# Interface review of a minibinder for rubrerythrin

The target is rubrerythrin from Orenia marismortui.

Target sequence: MYKTFNFDARELIDVAVKLEEEGYGFYKNLANLVSLKDVQKLFDFLASEEKVHKSKFKEMGKELATIDKHESYDGEYEDYIKSLINTHVINDLDLSIEKIKDNPQERKAIELAIRFEKDSIIAFNEFRKVMSDKHKKTIDQLIKEEKKHLVKLIRIKEGL

Starting binder sequence: MRRRDDDDDDDDDDRLFVILLVLFALRKKLQHIDIAREIFGNTPELKKKYKKITKIMRFFEKML

All structures here are computer models, and every effect on binding is predicted from them, not measured.

## Along the binder's first helix

The first mutant, Ile19Thr, changes a binder isoleucine that rests against target Phe7. It is predicted to bind far more weakly than the starting design, which serves as the reference until a mutant improves on it. The threonine only grazes target Leu12, and binder Arg15 also loses Phe7. A smaller, more polar side chain probably covers this hydrophobic patch poorly.

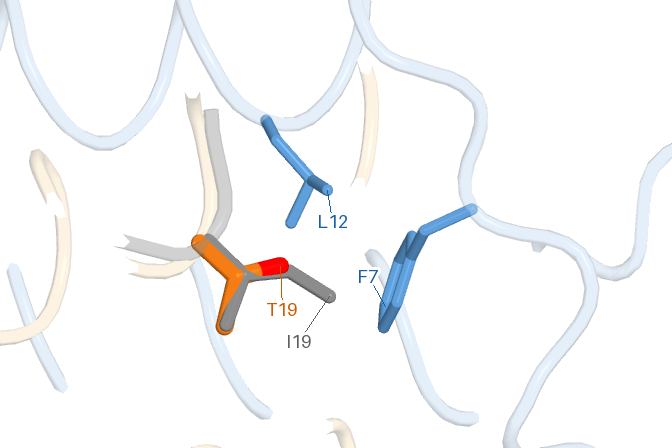
Ile19Thr near target Phe7 and Leu12, with the old side chain in gray, the new one in orange and target residues in blue. Dashes in these pictures mark polar contacts in a single prediction; the text follows the consensus of the predictions, so the two can differ.

Ile39Tyr replaces a side chain nestled among target Leu30, Phe43 and Ile100. The mutant is much less likely to bind, by the model, and cannot be placed reliably on the target. A pocket suited to isoleucine may lack room for a long, rigid ring with a polar tip.

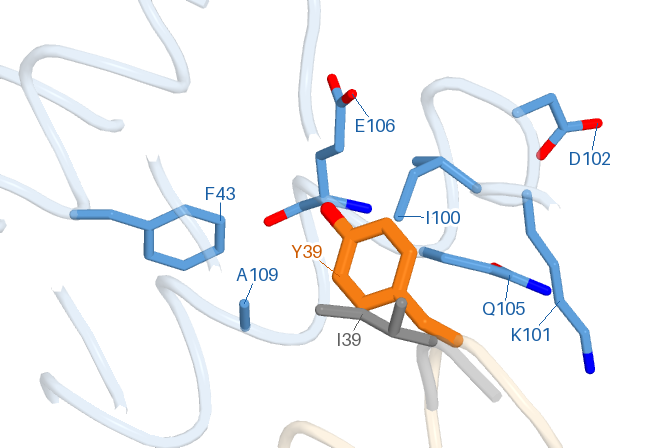
Ile39Tyr overlaid on the reference pose, near target Phe43, Ile100 and Ala109.

In Leu16Phe/Val18Asp/Val22Met/Ile56Leu, the original Val18 touches target Ala9, Leu12, Ile13 and Leu64, while binder Leu16, Val22 and Ile56 meet target Met131, Leu12 and Leu84, respectively. The combination underperforms badly in silico and yields no dependable complex. Burying aspartate in a nonpolar pocket is a likely cause, though no substitution is tested separately.

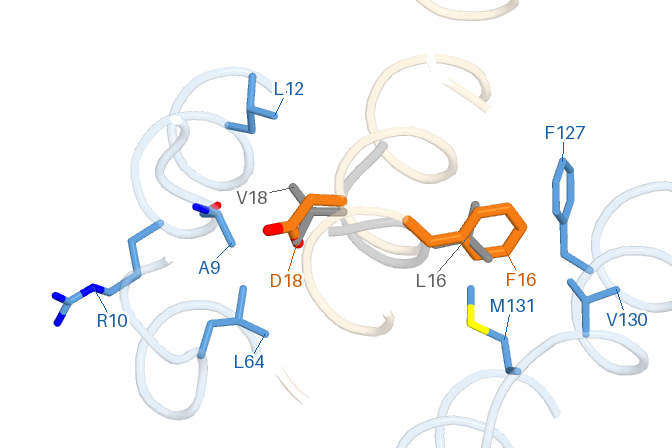
Val18Asp/Leu16Phe overlaid on the reference pose, near target Ala9, Leu12, Leu64 and Met131.

Asp34Leu makes a binder position beside target Leu112 hydrophobic. This is predicted to weaken binding greatly, leaving the binder's placement uncertain. The contacts do not explain why, since two leucines would ordinarily pack well together.

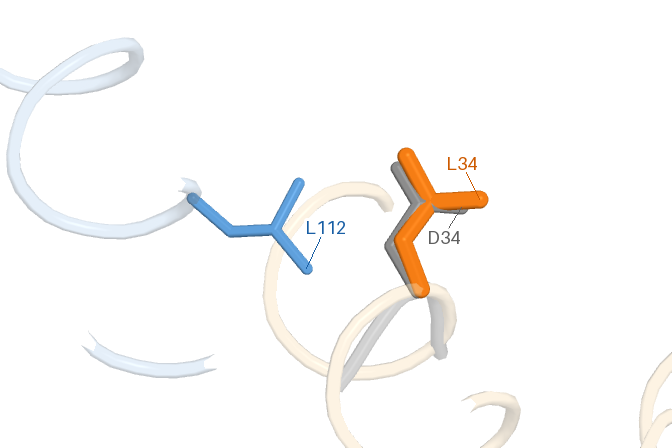
Asp34Leu overlaid on the reference pose, beside target Leu112.

## The aromatic contacts of the first helix

Leu16Ala/Phe17Trp/Phe24Asn/Glu45Arg alters two binder rings: Phe17 sits among target Met60, Met131, His135, Thr138 and Ile139, and Phe24 among target His53, Phe57, Phe116, Ser120 and Phe124. Binder Leu16 touches target Met131, and binder Glu45 brushes target Leu93. By the model, this mutant is far less likely to bind. No clear binding mode emerges. Asparagine probably leaves the aromatic pocket underfilled, but the other changes may also contribute.

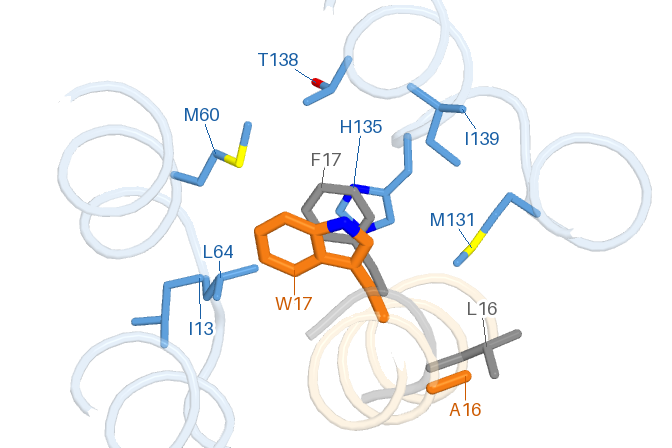
Phe17Trp/Leu16Ala overlaid on the reference pose, near target Met60, Met131, His135 and Ile139.

His32Glu/Phe40Met removes a histidine that lies against target Gly23, Phe26 and Tyr27 and hydrogen-bonds to target Glu50, along with a phenylalanine touching target Leu30, Leu95 and Ile100. Predicted binding weakens sharply, and the modelled complex is unreliable. The new glutamate may repel Glu50, and flexible methionine may be a poor replacement for the ring.

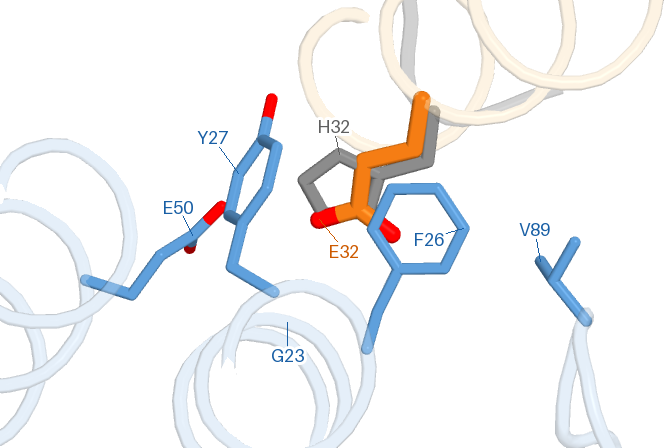
His32Glu overlaid on the reference pose, near target Phe26, Tyr27 and Glu50.

Arg27Glu/His32Ala changes the same histidine and an arginine that contacts target Phe116 and hydrogen-bonds to target Ser120. The pair underperforms the reference in silico. The binder shifts, its Glu27 finds no lasting partner, and its Ala32 keeps only target Tyr27. Losing both hydrogen bonds could account for this, as could the charge reversal at position 27; the result does not show that the histidine is required.

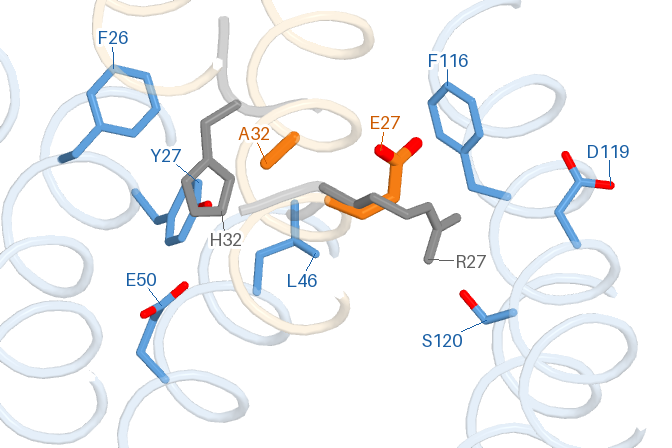
Arg27Glu/His32Ala near target Tyr27, Glu50, Phe116 and Ser120.

Phe17Asn/Ile39Tyr swaps the ring between target Met60 and Met131 for a small amide and revisits the position beside target Phe43. It is predicted to weaken binding severely, with no trustworthy placement. Ile39Tyr is already very costly alone, so the effect of Phe17Asn cannot be separated.

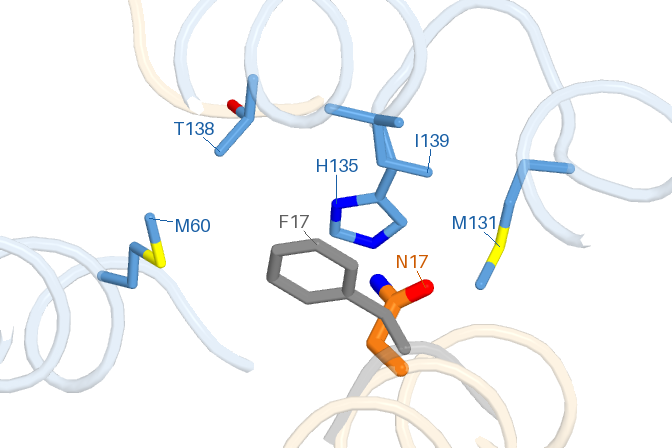
Phe17Asn overlaid on the reference pose, near target Met60, Met131, His135 and Ile139.

Phe40Leu changes only the binder residue that meets target Leu30, Leu95 and Ile100. The mutant underperforms by a wide margin in silico, and its contacts cannot be assigned with confidence. Hydrophobicity alone appears insufficient here: the site probably needs the reach and flat face of the ring, which also fits the earlier methionine mutant.

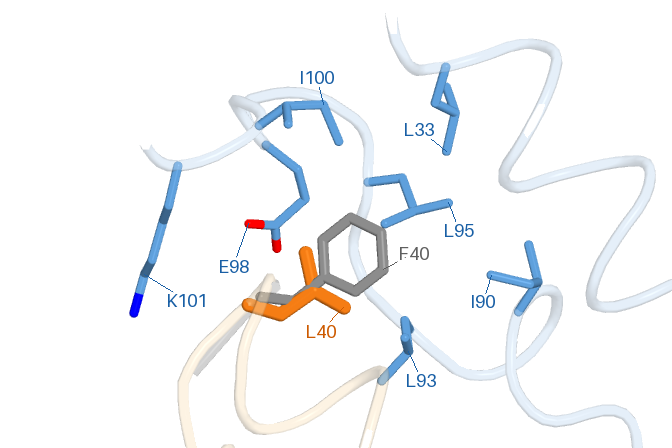
Phe40Leu overlaid on the reference pose, near target Leu33, Leu95 and Ile100.

## The target's N-terminal segment

Met63Phe, at the end of the binder's second helix, replaces a methionine lying against target Phe7. It is predicted to strengthen binding and becomes the reference. The new ring meets target Phe5, and binder Leu16 gains target Phe127. Meanwhile binder Arg15 and Ile19 lose target Phe7, and binder Leu26 loses target Leu84. An aromatic side chain may suit this pair of target phenylalanines, although the mixed gains and losses leave the cause uncertain.

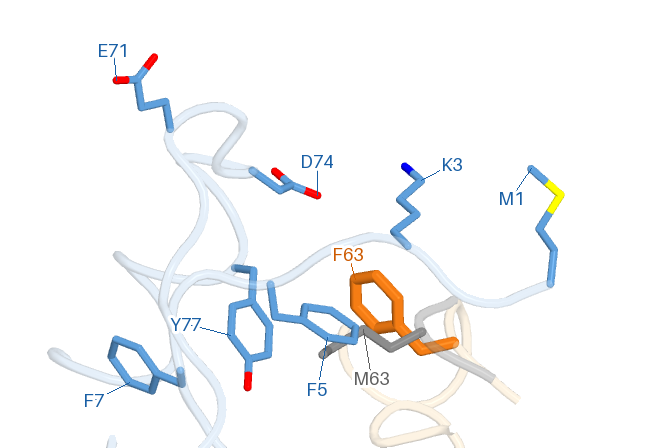
Met63Phe near target Phe5, Phe7 and Tyr77.

## Pockets and flanking contacts along the helices

Made on the Met63Phe background, Leu16Val/Val18Lys shortens a leucine touching target Phe127 and Met131 and replaces a valine facing target Leu12 and Ile13. The model rates it much less likely to bind and gives it no settled position. As with aspartate earlier, a charge at position 18 probably suits the hydrophobic surroundings poorly. Both mutants also change binder Leu16, however, so that explanation remains tentative.

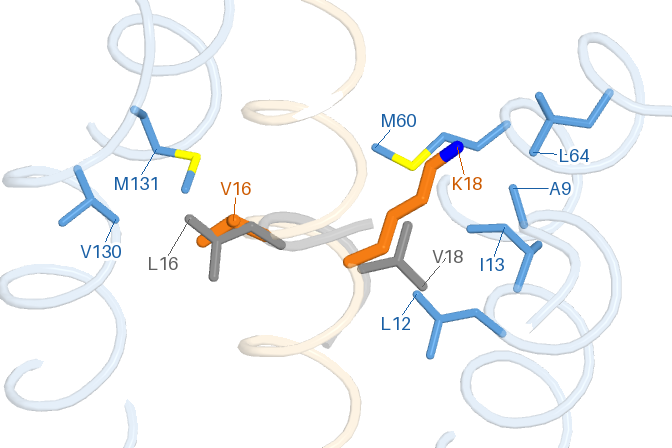
Val18Lys/Leu16Val near target Leu12, Ile13, Leu64 and Met131.

Asp13His/Val22Ile/Ile35Tyr/Glu38Leu spans the first helix. The aspartate hydrogen-bonds to target Ser132, the valine touches target Leu12, the isoleucine sits among target Tyr27, Phe43, Ala109 and Leu112, and the glutamate meets target Gln105 and Lys108. In silico, the mutant underperforms heavily, with no convincing bound arrangement. Tyrosine may crowd the enclosed site at position 35, and removing two acidic side chains may add to the cost.

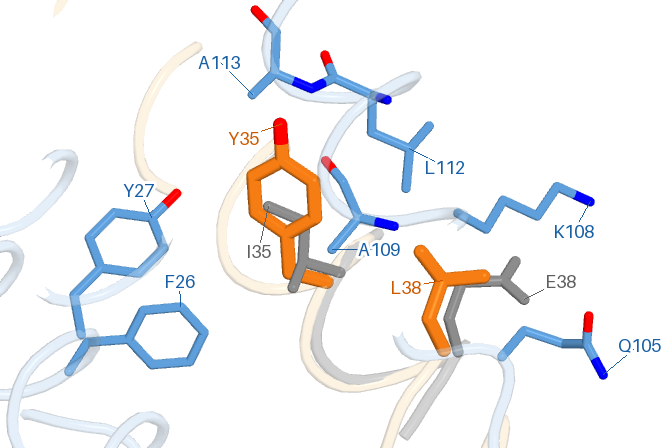
Ile35Tyr/Glu38Leu overlaid on the reference pose, near target Tyr27, Gln105, Lys108 and Leu112.

Phe24Leu/Ala36Ser/Arg37Ser/Phe40Asp changes the rings beside target Phe57 and Leu30, an alanine against target Phe26 and an arginine that just reaches target Lys101. Binding is predicted to be far weaker, and the binder's orientation is unresolved. Since even leucine serves poorly at position 40, a short, charged aspartate there could be explanation enough. Shrinking residue 24 may compound it.

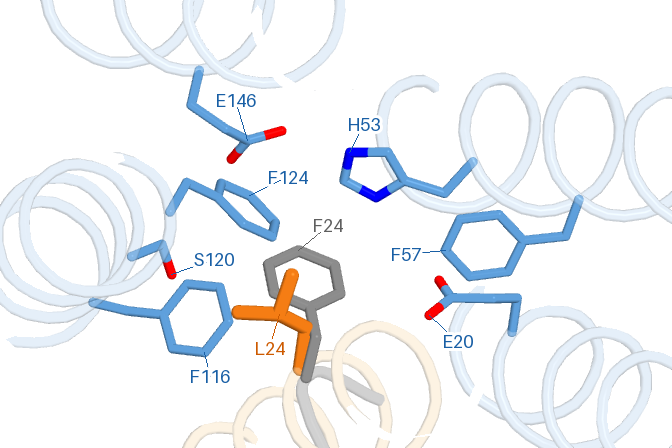
Phe24Leu overlaid on the reference pose, near target His53, Phe57, Phe116 and Phe124.

In Met1Arg/Leu20Lys/Lys49Arg/Ile56Ala, the original methionine has no stable partner, the leucine touches target Phe127, the lysine hydrogen-bonds to the backbone of target His88, and the isoleucine meets target Leu84. This mutant is far less likely to bind, by the model. Binder Arg49 bonds to the backbones of target His88 and Val89, but the new alanine scarcely reaches Leu84 and the new lysine lies against Phe127. Binder Asp13 and Asp14 also lose their links to target Ser132 and Lys134. Poorer hydrophobic packing and those lost links plausibly outweigh the added bond.

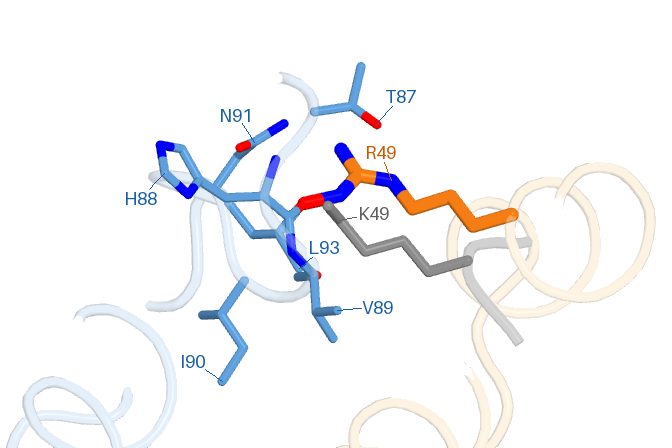
Lys49Arg near target His88, Val89 and Leu93.

## The central aromatic pocket and its neighbors

Val18Ala/Phe24Trp trims the side chain facing target Leu12 and Ile13 and enlarges the ring surrounded by target His53, Phe57, Phe116, Ser120 and Phe124. It outperforms the reference in silico, and both substitutions are carried forward. Tryptophan keeps those neighbors and forms a hydrogen bond to Ser120, while binder Arg27 loses its own. Alanine touches target Ala9, Leu12 and Ile13. The indole probably suits a pocket that combines aromatic walls with a hydroxyl partner, although the gain belongs to the pair.

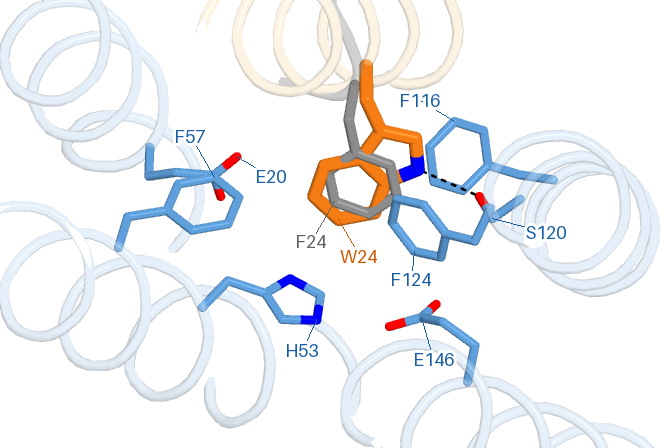
Phe24Trp among target His53, Phe57, Phe116, Ser120 and Phe124.

Leu21Ile/Lys29Leu/His32Ala/Ile53Leu replaces a leucine against target Phe57, a lysine contacting target Leu19 and Val89, the histidine bonded to target Glu50, and an isoleucine also touching Val89. The set is predicted to strengthen binding and becomes the reference. Binder Ile21 and Leu53 keep their predecessors' partners. Binder Leu29 lies against target Leu19 and Ile90, and binder Ala32 fits beside target Phe26 and Tyr27 without the hydrogen bond. Leucine may match the nonpolar surroundings of position 29 better than lysine. His32Ala is tolerated here, which suggests that Arg27Glu or the different background explains its earlier result.

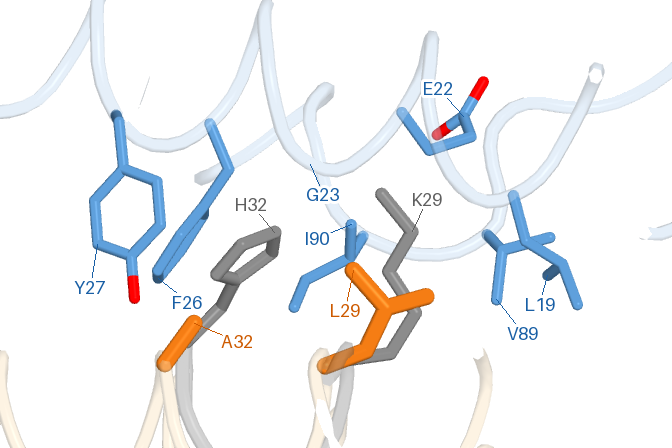
Lys29Leu/His32Ala near target Leu19, Phe26, Tyr27 and Ile90.

Ala25Asn/Gln31Phe/Ile35Trp/Ile56Trp enlarges an alanine on target Leu19, a glutamine on target Phe116, an isoleucine among target Leu46, Leu112 and Ala113, and another on target Leu84. It underperforms greatly in silico, so the reference stands. Each new residue nevertheless finds partners: binder Asn25 hydrogen-bonds to target Glu20, and binder Phe31 takes over the former neighbors of position 35. Binder Trp35 meets target Val39, Phe43 and Ala109, while binder Trp56 adds target Tyr80 and Val89. The contacts do not readily explain the drop. Added bulk may disturb the fit, as binder Trp24, Ala36 and Ile39 each lose some packing.

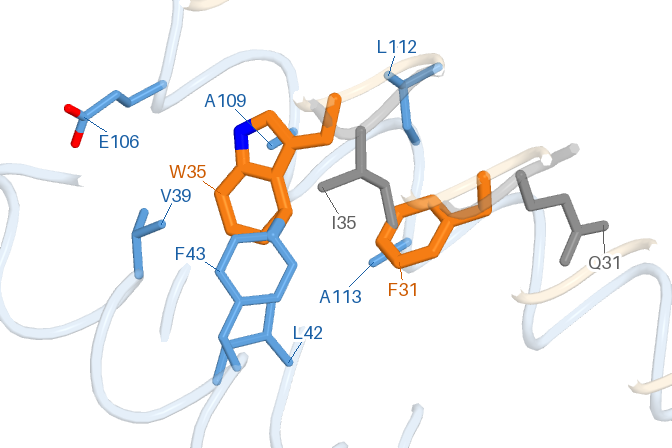
Ile35Trp/Gln31Phe near target Val39, Phe43, Ala109, Leu112 and Ala113.

## The interface as a whole

The best design is Val18Ala/Leu21Ile/Phe24Trp/Lys29Leu/His32Ala/Ile53Leu/Met63Phe. It is predicted to bind far more strongly than the starting design, and its interface is modelled with confidence.

Final binder sequence: MRRRDDDDDDDDDDRLFAILIVLWALRKLLQAIDIAREIFGNTPELKKKYKKLTKIMRFFEKFL

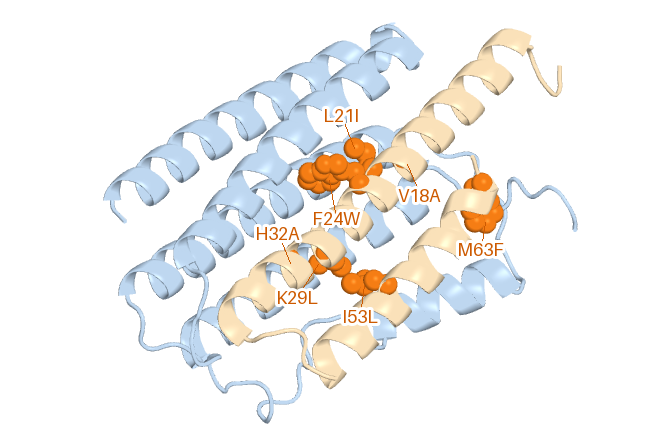
The final complex, with the target in pale blue, the binder in pale orange and side chains that differ from the start as orange spheres.

The predictions favor a long, largely hydrophobic first helix whose side chains are sized to the target's pockets. At its center, they favor a large aromatic at binder position 24, where tryptophan packs with target His53, Phe57 and Phe124 and bonds to target Ser120. Binder Phe17 occupies the site around target Met60 and Met131. Single substitutions give the firmest support, on the binder, to Ile19, Ile39, Phe40 and Phe63, the last of which ends up against target Phe7. They also support keeping binder Asp34, for reasons that remain unclear.

More tentatively, the combined mutants favor alanine at binder positions 18 and 32 and medium aliphatic residues at 20, 21, 29, 35, 53 and 56. Polar contacts line the edges, with binder Asp13, Asp14 and Lys49 meeting target Ser132, Lys134 and Asp92, respectively.

The predictions disfavor threonine at binder position 19, tyrosine at 39 and loss of the ring at 40. On evidence from combinations only, they also argue against charges at 18 or 20, glutamate at 27 or 32, smaller residues at 24, and bulky aromatics at 31, 35 and 56, even when these reach new partners.